Reading the interface between a nanobody and ribosome-binding factor A

The starting design is a nanobody that sits against ribosome-binding factor A from Planctomycetaceae, using its CDR2 loop, part of CDR3 and a little framework. Every structure and binding outcome here comes from computational prediction, and none is measured.

Target sequence: MSKKPVRRGRSVSKFGDVPRRPDRKTLQLCEQVRHTLEYVLTGELDDDQLRMLYVAKVEPAPDADRLMVTVVPLTKDLRPDPVEVTTRLHANAPRLRAAVAASISRRKVPDLMYRFVETDPAAAEGSSSRGAEAVEEE

Starting nanobody: QVQLQESGGGLVQAGGSLRLSCAASGSSISGYAVGWYRQAPGKQREFVAISYLKATRYAGSVKGRFTISRDNAKNTVYLQMNSLEPEDTAVYYCNVSRRWEEYWGQGTQVTVSA

Here is the predicted structure of the unmutated complex.
Amino acid sequence: MSKKPVRRGRSVSKFGDVPRRPDRKTLQLCEQVRHTLEYVLTGELDDDQLRMLYVAKVEPAPDADRLMVTVVPLTKDLRPDPVEVTTRLHANAPRLRAAVAASISRRKVPDLMYRFVETDPAAAEGSSSRGAEAVEEE
Amino acid sequence: QVQLQESGGGLVQAGGSLRLSCAASGSSISGYAVGWYRQAPGKQREFVAISYLKATRYAGSVKGRFTISRDNAKNTVYLQMNSLEPEDTAVYYCNVSRRWEEYWGQGTQVTVSA
């Protein structure tokens, strides 16, 4: 019952004041975005540099309104030019965001930032990846 | 976990054809990138072909002659090799990969005689 004196004498927050791990819905959104982007990059975008990428992960940066998209070449034996990949990601960013908007039920479409990593992130760097290039898209 | 077994290699005359198969077990290869690589004696492994979702790509030296495909019902990857040349002589490896995971077969020998 909310009538207890202790609760009436203090401010109660429904939300923490400190950032938390992404909730289940945010993780599901990230996976949905990852899935959509892989199909768009390999298919309908029809860009010969971008179709040979896979989406290694999509993660909140910092929350569900702005996501970081990490892309990696499908094989280490293909050596795409990082500048060219970054340029093409930037040029296609509106189409990619539109495809995400069409594929999700969320009313607010997240902004997408892009990062190209030439090699798989090593486990020695923990859970986060650092790329040679980053592409921001708002 | 995915286990891969290649087959279909052998000796063939230049201009001939072979079809390599790669049977996968343990898990469905749906959702994985599938590929073929080859290694001639004393050389580095080289990329031959890869297929992922809607995309395929070939090494320039095999484009137009080789075709990668898969049969989801049989959980199997294929490489159709036509117009074979002596330079195609190598051990051919099937590769299945997803993100940070990759799996390799043991290889099948292809020898193309002049």

Residues are numbered sequentially along each chain, without an antibody scheme. In CDR2, the nanobody's Tyr52, Leu53, Lys54 and Ala55 gather around a target helix bearing Glu38, Tyr39 and Thr42. Nearby, its Ile50 meets target Leu74, and its Arg57 meets target Met52. Arg99 in CDR3 rests on target Tyr54, while the framework touches target Asp77 and Leu78. All mutations are in the nanobody, and each mutant is compared with the current lead, initially this design.

Q: Does Tyr52 to Arg, together with Leu53 to Val, favour or disfavour binding?

A: It strongly disfavours predicted binding. Tyr52 normally hydrogen bonds to target Glu38 and lies against target Thr42, Tyr54 and Leu74, while the nanobody's Leu53 covers the helix. The mutant has no reliable placement. Losing the aromatic ring may matter, but the two mutations cannot be separated.

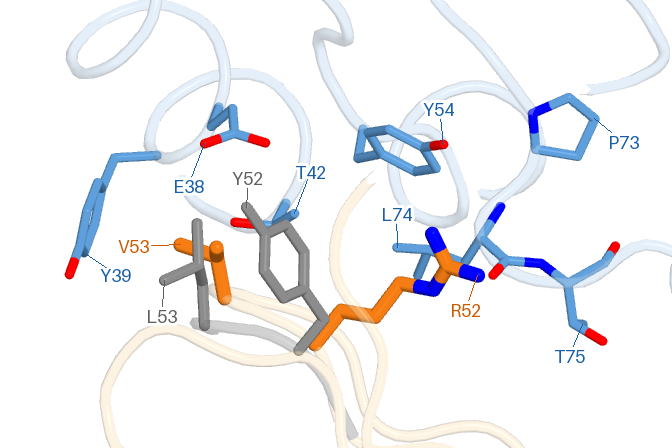
Tyr52 to Arg and Leu53 to Val are overlaid on the earlier pose, with old side chains gray, new ones orange and target residues, including Glu38, Thr42 and Tyr54, blue. Dashes in these pictures mark polar contacts in a single prediction; some don't hold up in repeat predictions, and the text doesn't count them.

Q: Would a mutant with Tyr52 to Gly and Ala55 to Asn be a stronger or weaker candidate?

A: Much weaker, the prediction suggests. Glycine removes the ring and its hydroxyl, while asparagine adds polar bulk where Ala55 fits against target Thr42 and Arg51. Either could explain why no convincing complex emerges.

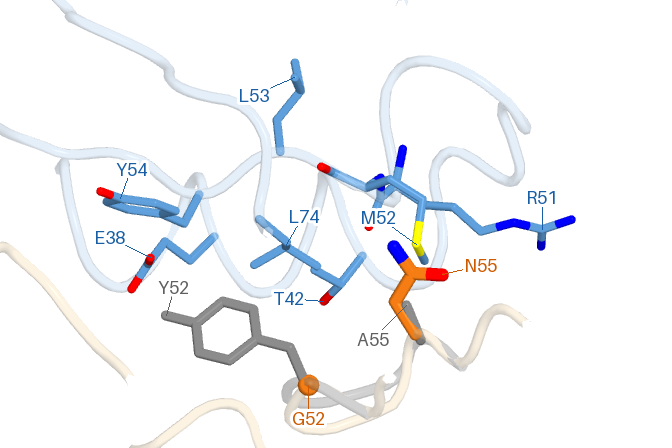
Tyr52 to Gly and Ala55 to Asn are overlaid on the earlier pose near target Glu38, Thr42 and Arg51.

Q: Does Leu53 to Arg raise binding?

A: No, it lowers predicted binding. The leucine lies across target Glu38, Tyr39 and Thr42, and with arginine the docking becomes uncertain. Despite the nearby glutamate, this spot seems to prefer compact hydrocarbon to a long, charged chain.

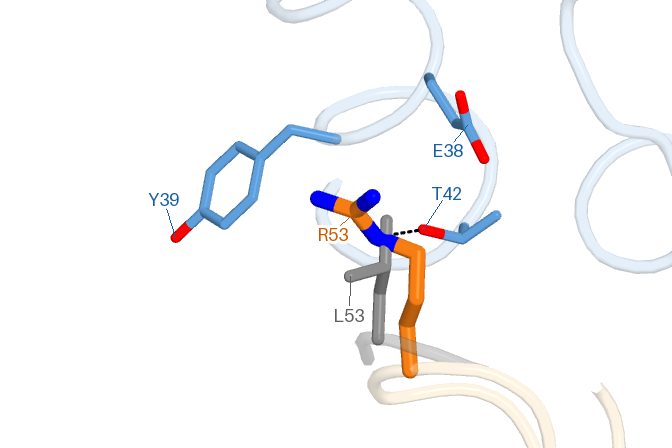
Leu53 to Arg is shown beside target Glu38, Tyr39 and Thr42.

Q: Is Arg57 to Lys favourable or unfavourable for binding?

A: Unfavourable, as modelled. Arg57 leans on target Met52, whereas the lysine mutant cannot be placed with confidence. Both residues are positive, so charge alone appears insufficient. Arginine's broad, flat end may cover the methionine better.

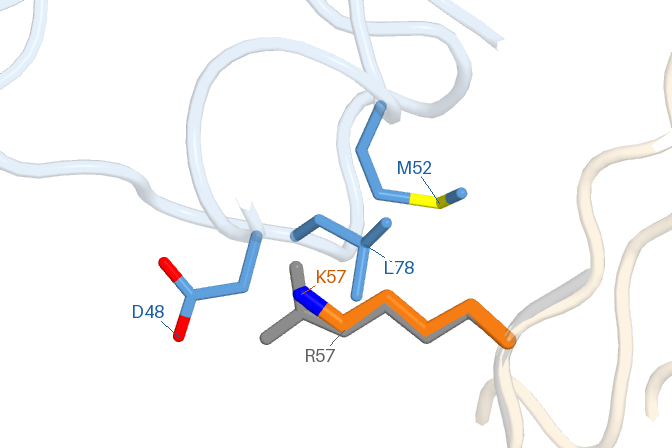
Arg57 to Lys is overlaid on the earlier pose near target Asp48, Met52 and Leu78.

Q: Would Tyr52 to Arg plus Arg99 to Asp make a stronger or weaker candidate?

A: A far weaker one, by prediction. Besides losing Tyr52, the nanobody gives up an arginine that rests on target Tyr54 and hydrogen bonds to the backbone of target Ala56. Short, negative aspartate is unlikely to do either job, though without a dependable pose or a single mutant its share of the damage is unknown.

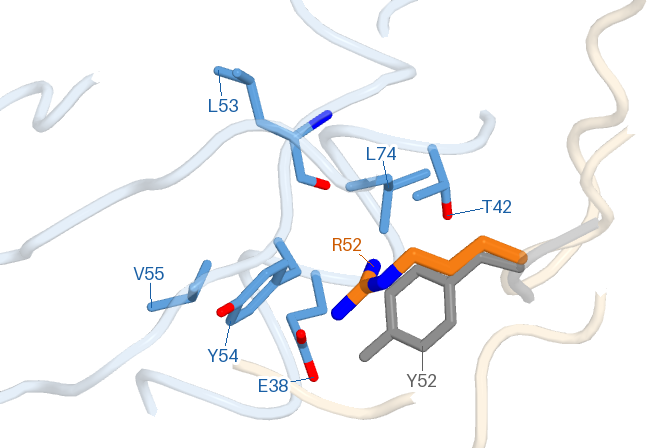
Tyr52 to Arg is overlaid on the earlier pose among target Glu38, Thr42, Tyr54 and Leu74.

Q: Does Ser97 to Asp increase binding?

A: It does, and the predicted gain is large. Ser97 in CDR3 has no steady target contact, and aspartate only grazes target Leu74 and Thr75. The nanobody's Ile50 also picks up target Leu78. These small changes do not explain so large an effect, although aspartate might steady the loop. This mutant becomes the current lead.

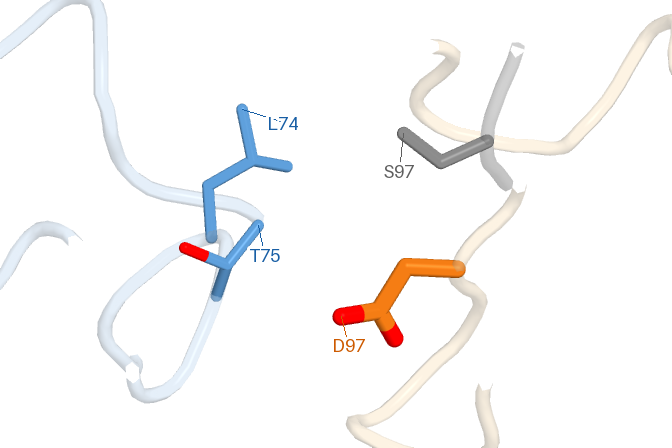
Ser97 to Asp is shown beside target Leu74 and Thr75.

Q: Does Leu53 to Thr favour or disfavour binding?

A: It heavily disfavours computed binding. Where leucine covers target Glu38, Tyr39 and Thr42, threonine merely brushes target Arg51. The nanobody shifts, gaining contacts with target Asp77 and Leu78 but losing the hydrogen bond from its Tyr52 to target Glu38. A smaller, more polar residue apparently cannot hold CDR2 on the helix.

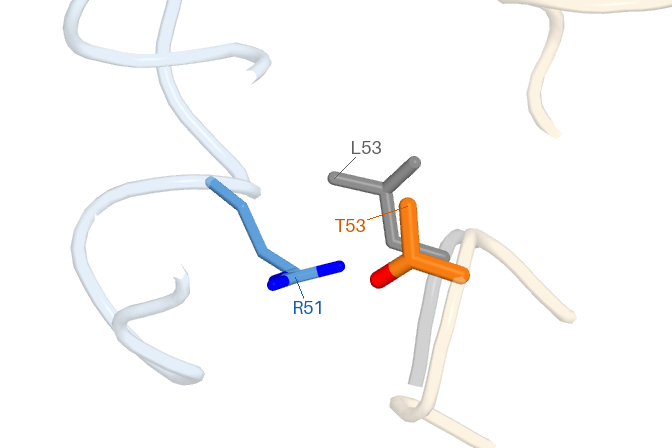
Leu53 to Thr is shown near target Arg51, with the old nanobody overlaid on the new pose.

Q: Would the Ile50 to Val mutant be a stronger or weaker candidate?

A: Weaker, it seems from the modelling. Isoleucine reaches both Leu74 and Leu78 on the target, while valine, one carbon smaller, keeps only Leu78. A new contact between the nanobody's Trp100 and target Glu118 does not appear to compensate.

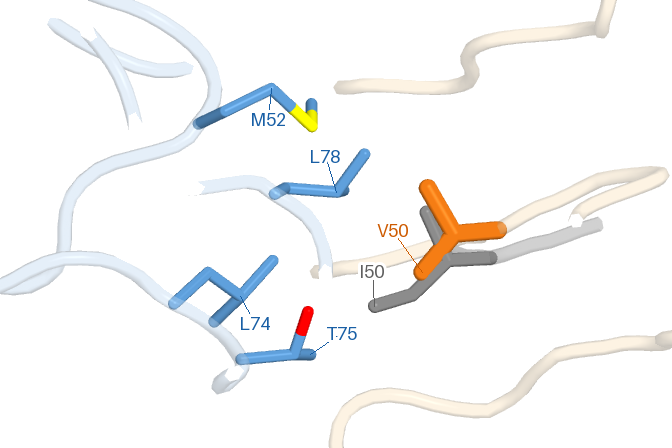
Ile50 to Val is shown with target Met52, Leu74, Thr75 and Leu78.

Q: Do Leu53 to Ile and Lys54 to Leu together raise binding?

A: They do, in the prediction. Both keep their partners: Ile53 covers target Glu38, Tyr39 and Thr42, and Leu54 lies on target Tyr39, Thr42 and Gly43, retaining a backbone hydrogen bond to Thr42. Leucine may supply the greasy surface of lysine's stem without its charge. The pose also shifts, bringing CDR3 against target Asp120 and Pro121 and away from Ala123. Neither mutation can be credited alone, and both join Asp97 in the current lead.

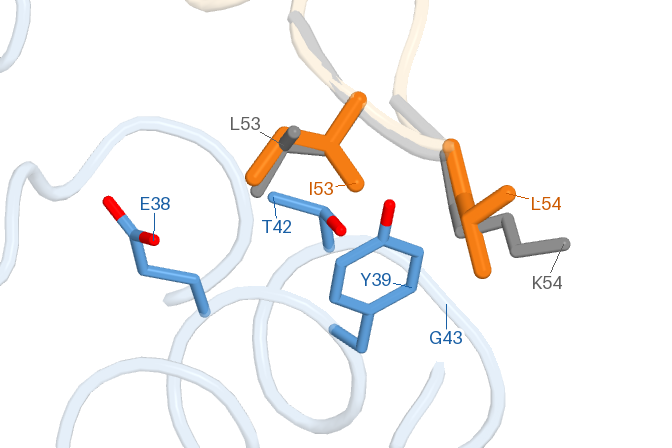
Leu53 to Ile and Lys54 to Leu are shown against target Glu38, Tyr39, Thr42 and Gly43.

Q: Does Arg57 to Tyr help or hinder binding?

A: It greatly hinders predicted binding. In the current lead, Arg57 touches target Met52 and hydrogen bonds to the backbone of target Asp48. Tyrosine does neither, settling on target Leu78 as the nanobody moves. Its rigid ring probably fits poorly where arginine can bend.

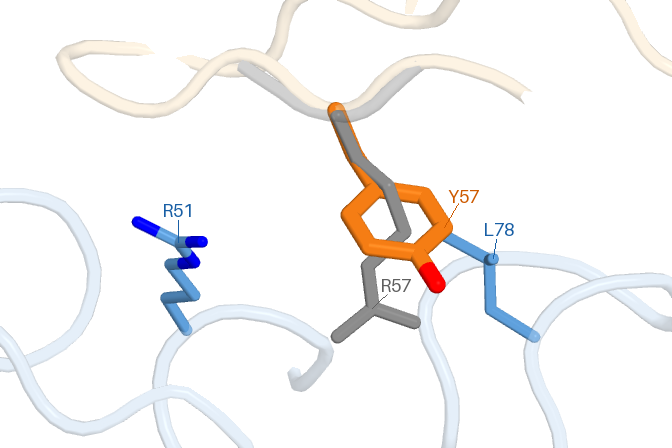
Arg57 to Tyr is shown near target Arg51 and Leu78, with the old nanobody overlaid on the new pose.

Q: Would Leu54 to Asn give a stronger or weaker candidate?

A: One expected to be much weaker. Leucine's seat on target Tyr39, Thr42 and Gly43 gives way to an uncertain placement. Asparagine is similar in size but polar, so the likely loss is the hydrocarbon surface that leucine and lysine both offer.

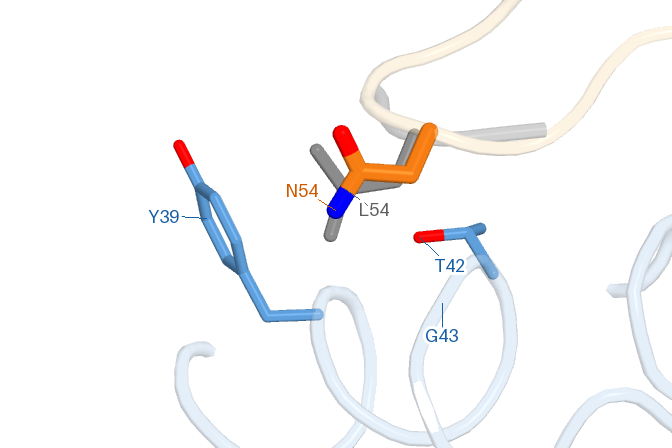
Leu54 to Asn is overlaid on the earlier pose beside target Tyr39, Thr42 and Gly43.

Q: Does Glu101 to Val raise binding?

A: Yes, computed binding improves. Neither residue makes a lasting contact with the target, so the contacts offer no explanation. Removing a negative charge might suit the target's acidic tail or alter the shape of CDR3, but both ideas are guesses. Val101 is carried into the current lead.

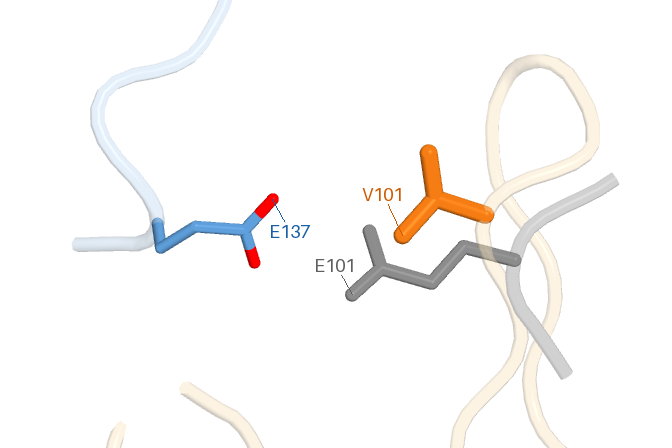
Glu101 to Val is shown with target Glu137.

Q: Does Arg57 to Ile favour or disfavour binding?

A: It does neither, with predicted binding about level. Isoleucine gives up the hydrogen bond to target Asp48, but keeps target Met52 and adds target Arg51 and Leu78. Elsewhere, the nanobody's Tyr37 gains a hydrogen bond to target Asp77, and its Ala33 leaves target Leu74. The gains and losses seem to cancel, and the current lead keeps Arg57.

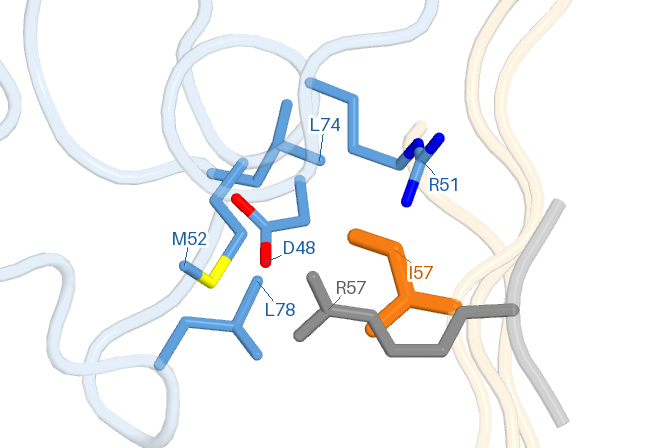
Arg57 to Ile is shown among target Asp48, Arg51, Met52 and Leu78.

Q: Would the Ile50 to Thr mutant be stronger or weaker?

A: Far weaker, according to the model. Ile50 now makes only light contact with target Met52, Leu74 and Thr75, and threonine just skims target Leu78. The pose shifts, pulling the nanobody's Arg57 off its partners and placing its Arg99 near the like-charged target Arg34. A hydroxyl seems ill suited to this largely nonpolar patch, even where contact is loose.

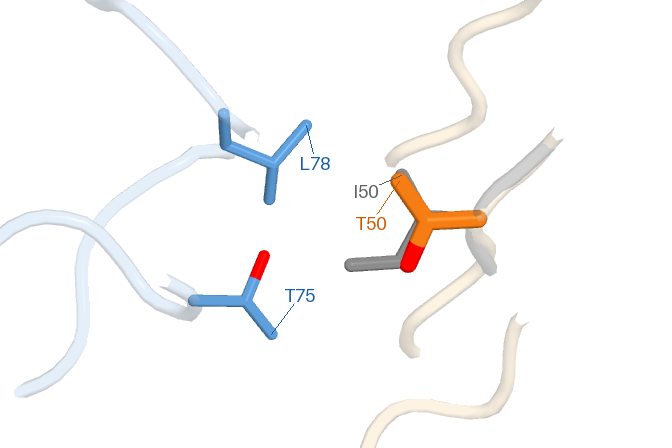
Ile50 to Thr is shown near target Thr75 and Leu78, with the old nanobody overlaid on the new pose.

Q: Does Leu54 to Gly raise binding?

A: No, predicted binding falls sharply. Glycine leaves no side chain to cover target Tyr39, Thr42 and Gly43, and no trustworthy pose remains. It could in principle still form the backbone hydrogen bond, which points to lost packing or a floppier loop as the cause.

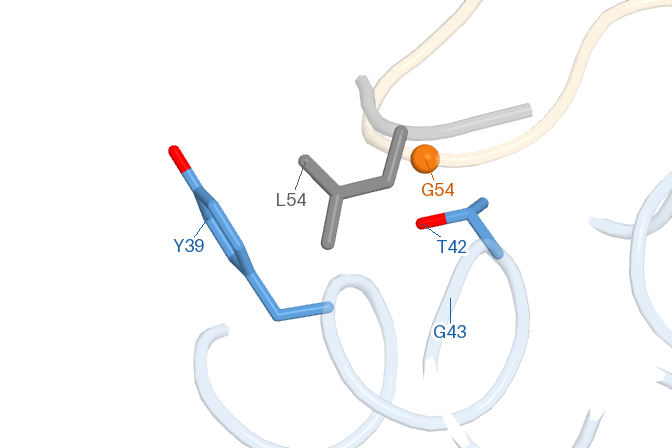
Leu54 to Gly is overlaid on the earlier pose beside target Tyr39, Thr42 and Gly43.

The best design overall combines Leu53 to Ile, Lys54 to Leu, Ser97 to Asp and Glu101 to Val. It is predicted to bind far better than the start, with a confidently modelled interface.

Final nanobody: QVQLQESGGGLVQAGGSLRLSCAASGSSISGYAVGWYRQAPGKQREFVAISYILATRYAGSVKGRFTISRDNAKNTVYLQMNSLEPEDTAVYYCNVDRRWVEYWGQGTQVTVSA

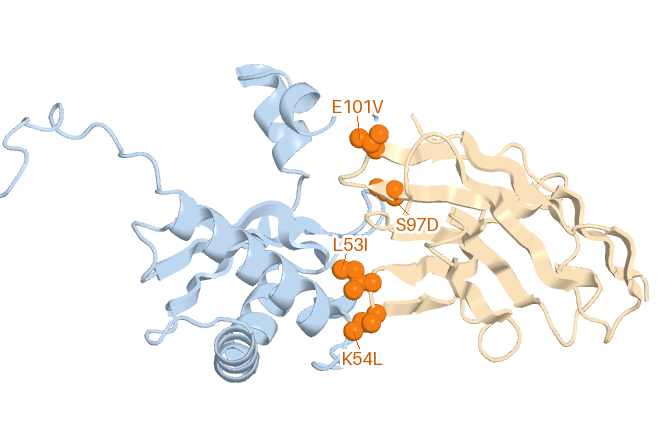
The final complex shows the target in pale blue and the nanobody in pale orange, with side chains that differ from the start as orange spheres.

The predictions favour a binder that covers the target's Glu38, Tyr39 and Thr42 with sizeable aliphatic side chains, best supplied here by Ile53 and Leu54. Beside them, the binder's Tyr52 offers a ring and a hydrogen bond to target Glu38, and looks worth keeping, although it is only ever replaced alongside another mutation. Binder position 50 prefers isoleucine, and position 57 does best with a residue that stays on target Met52, either arginine or isoleucine.

In CDR3, Arg99 holds target Tyr54 and Ala56, Trp100 spreads over a patch including target Val72, Pro73 and Thr119, and Glu102 forms a salt bridge with target Lys76. The binder's Asp97 and Val101 are favoured despite little or no direct contact. The predictions argue against shrinking binder position 50, placing arginine or threonine at 53, asparagine or glycine at 54, and lysine or tyrosine at 57.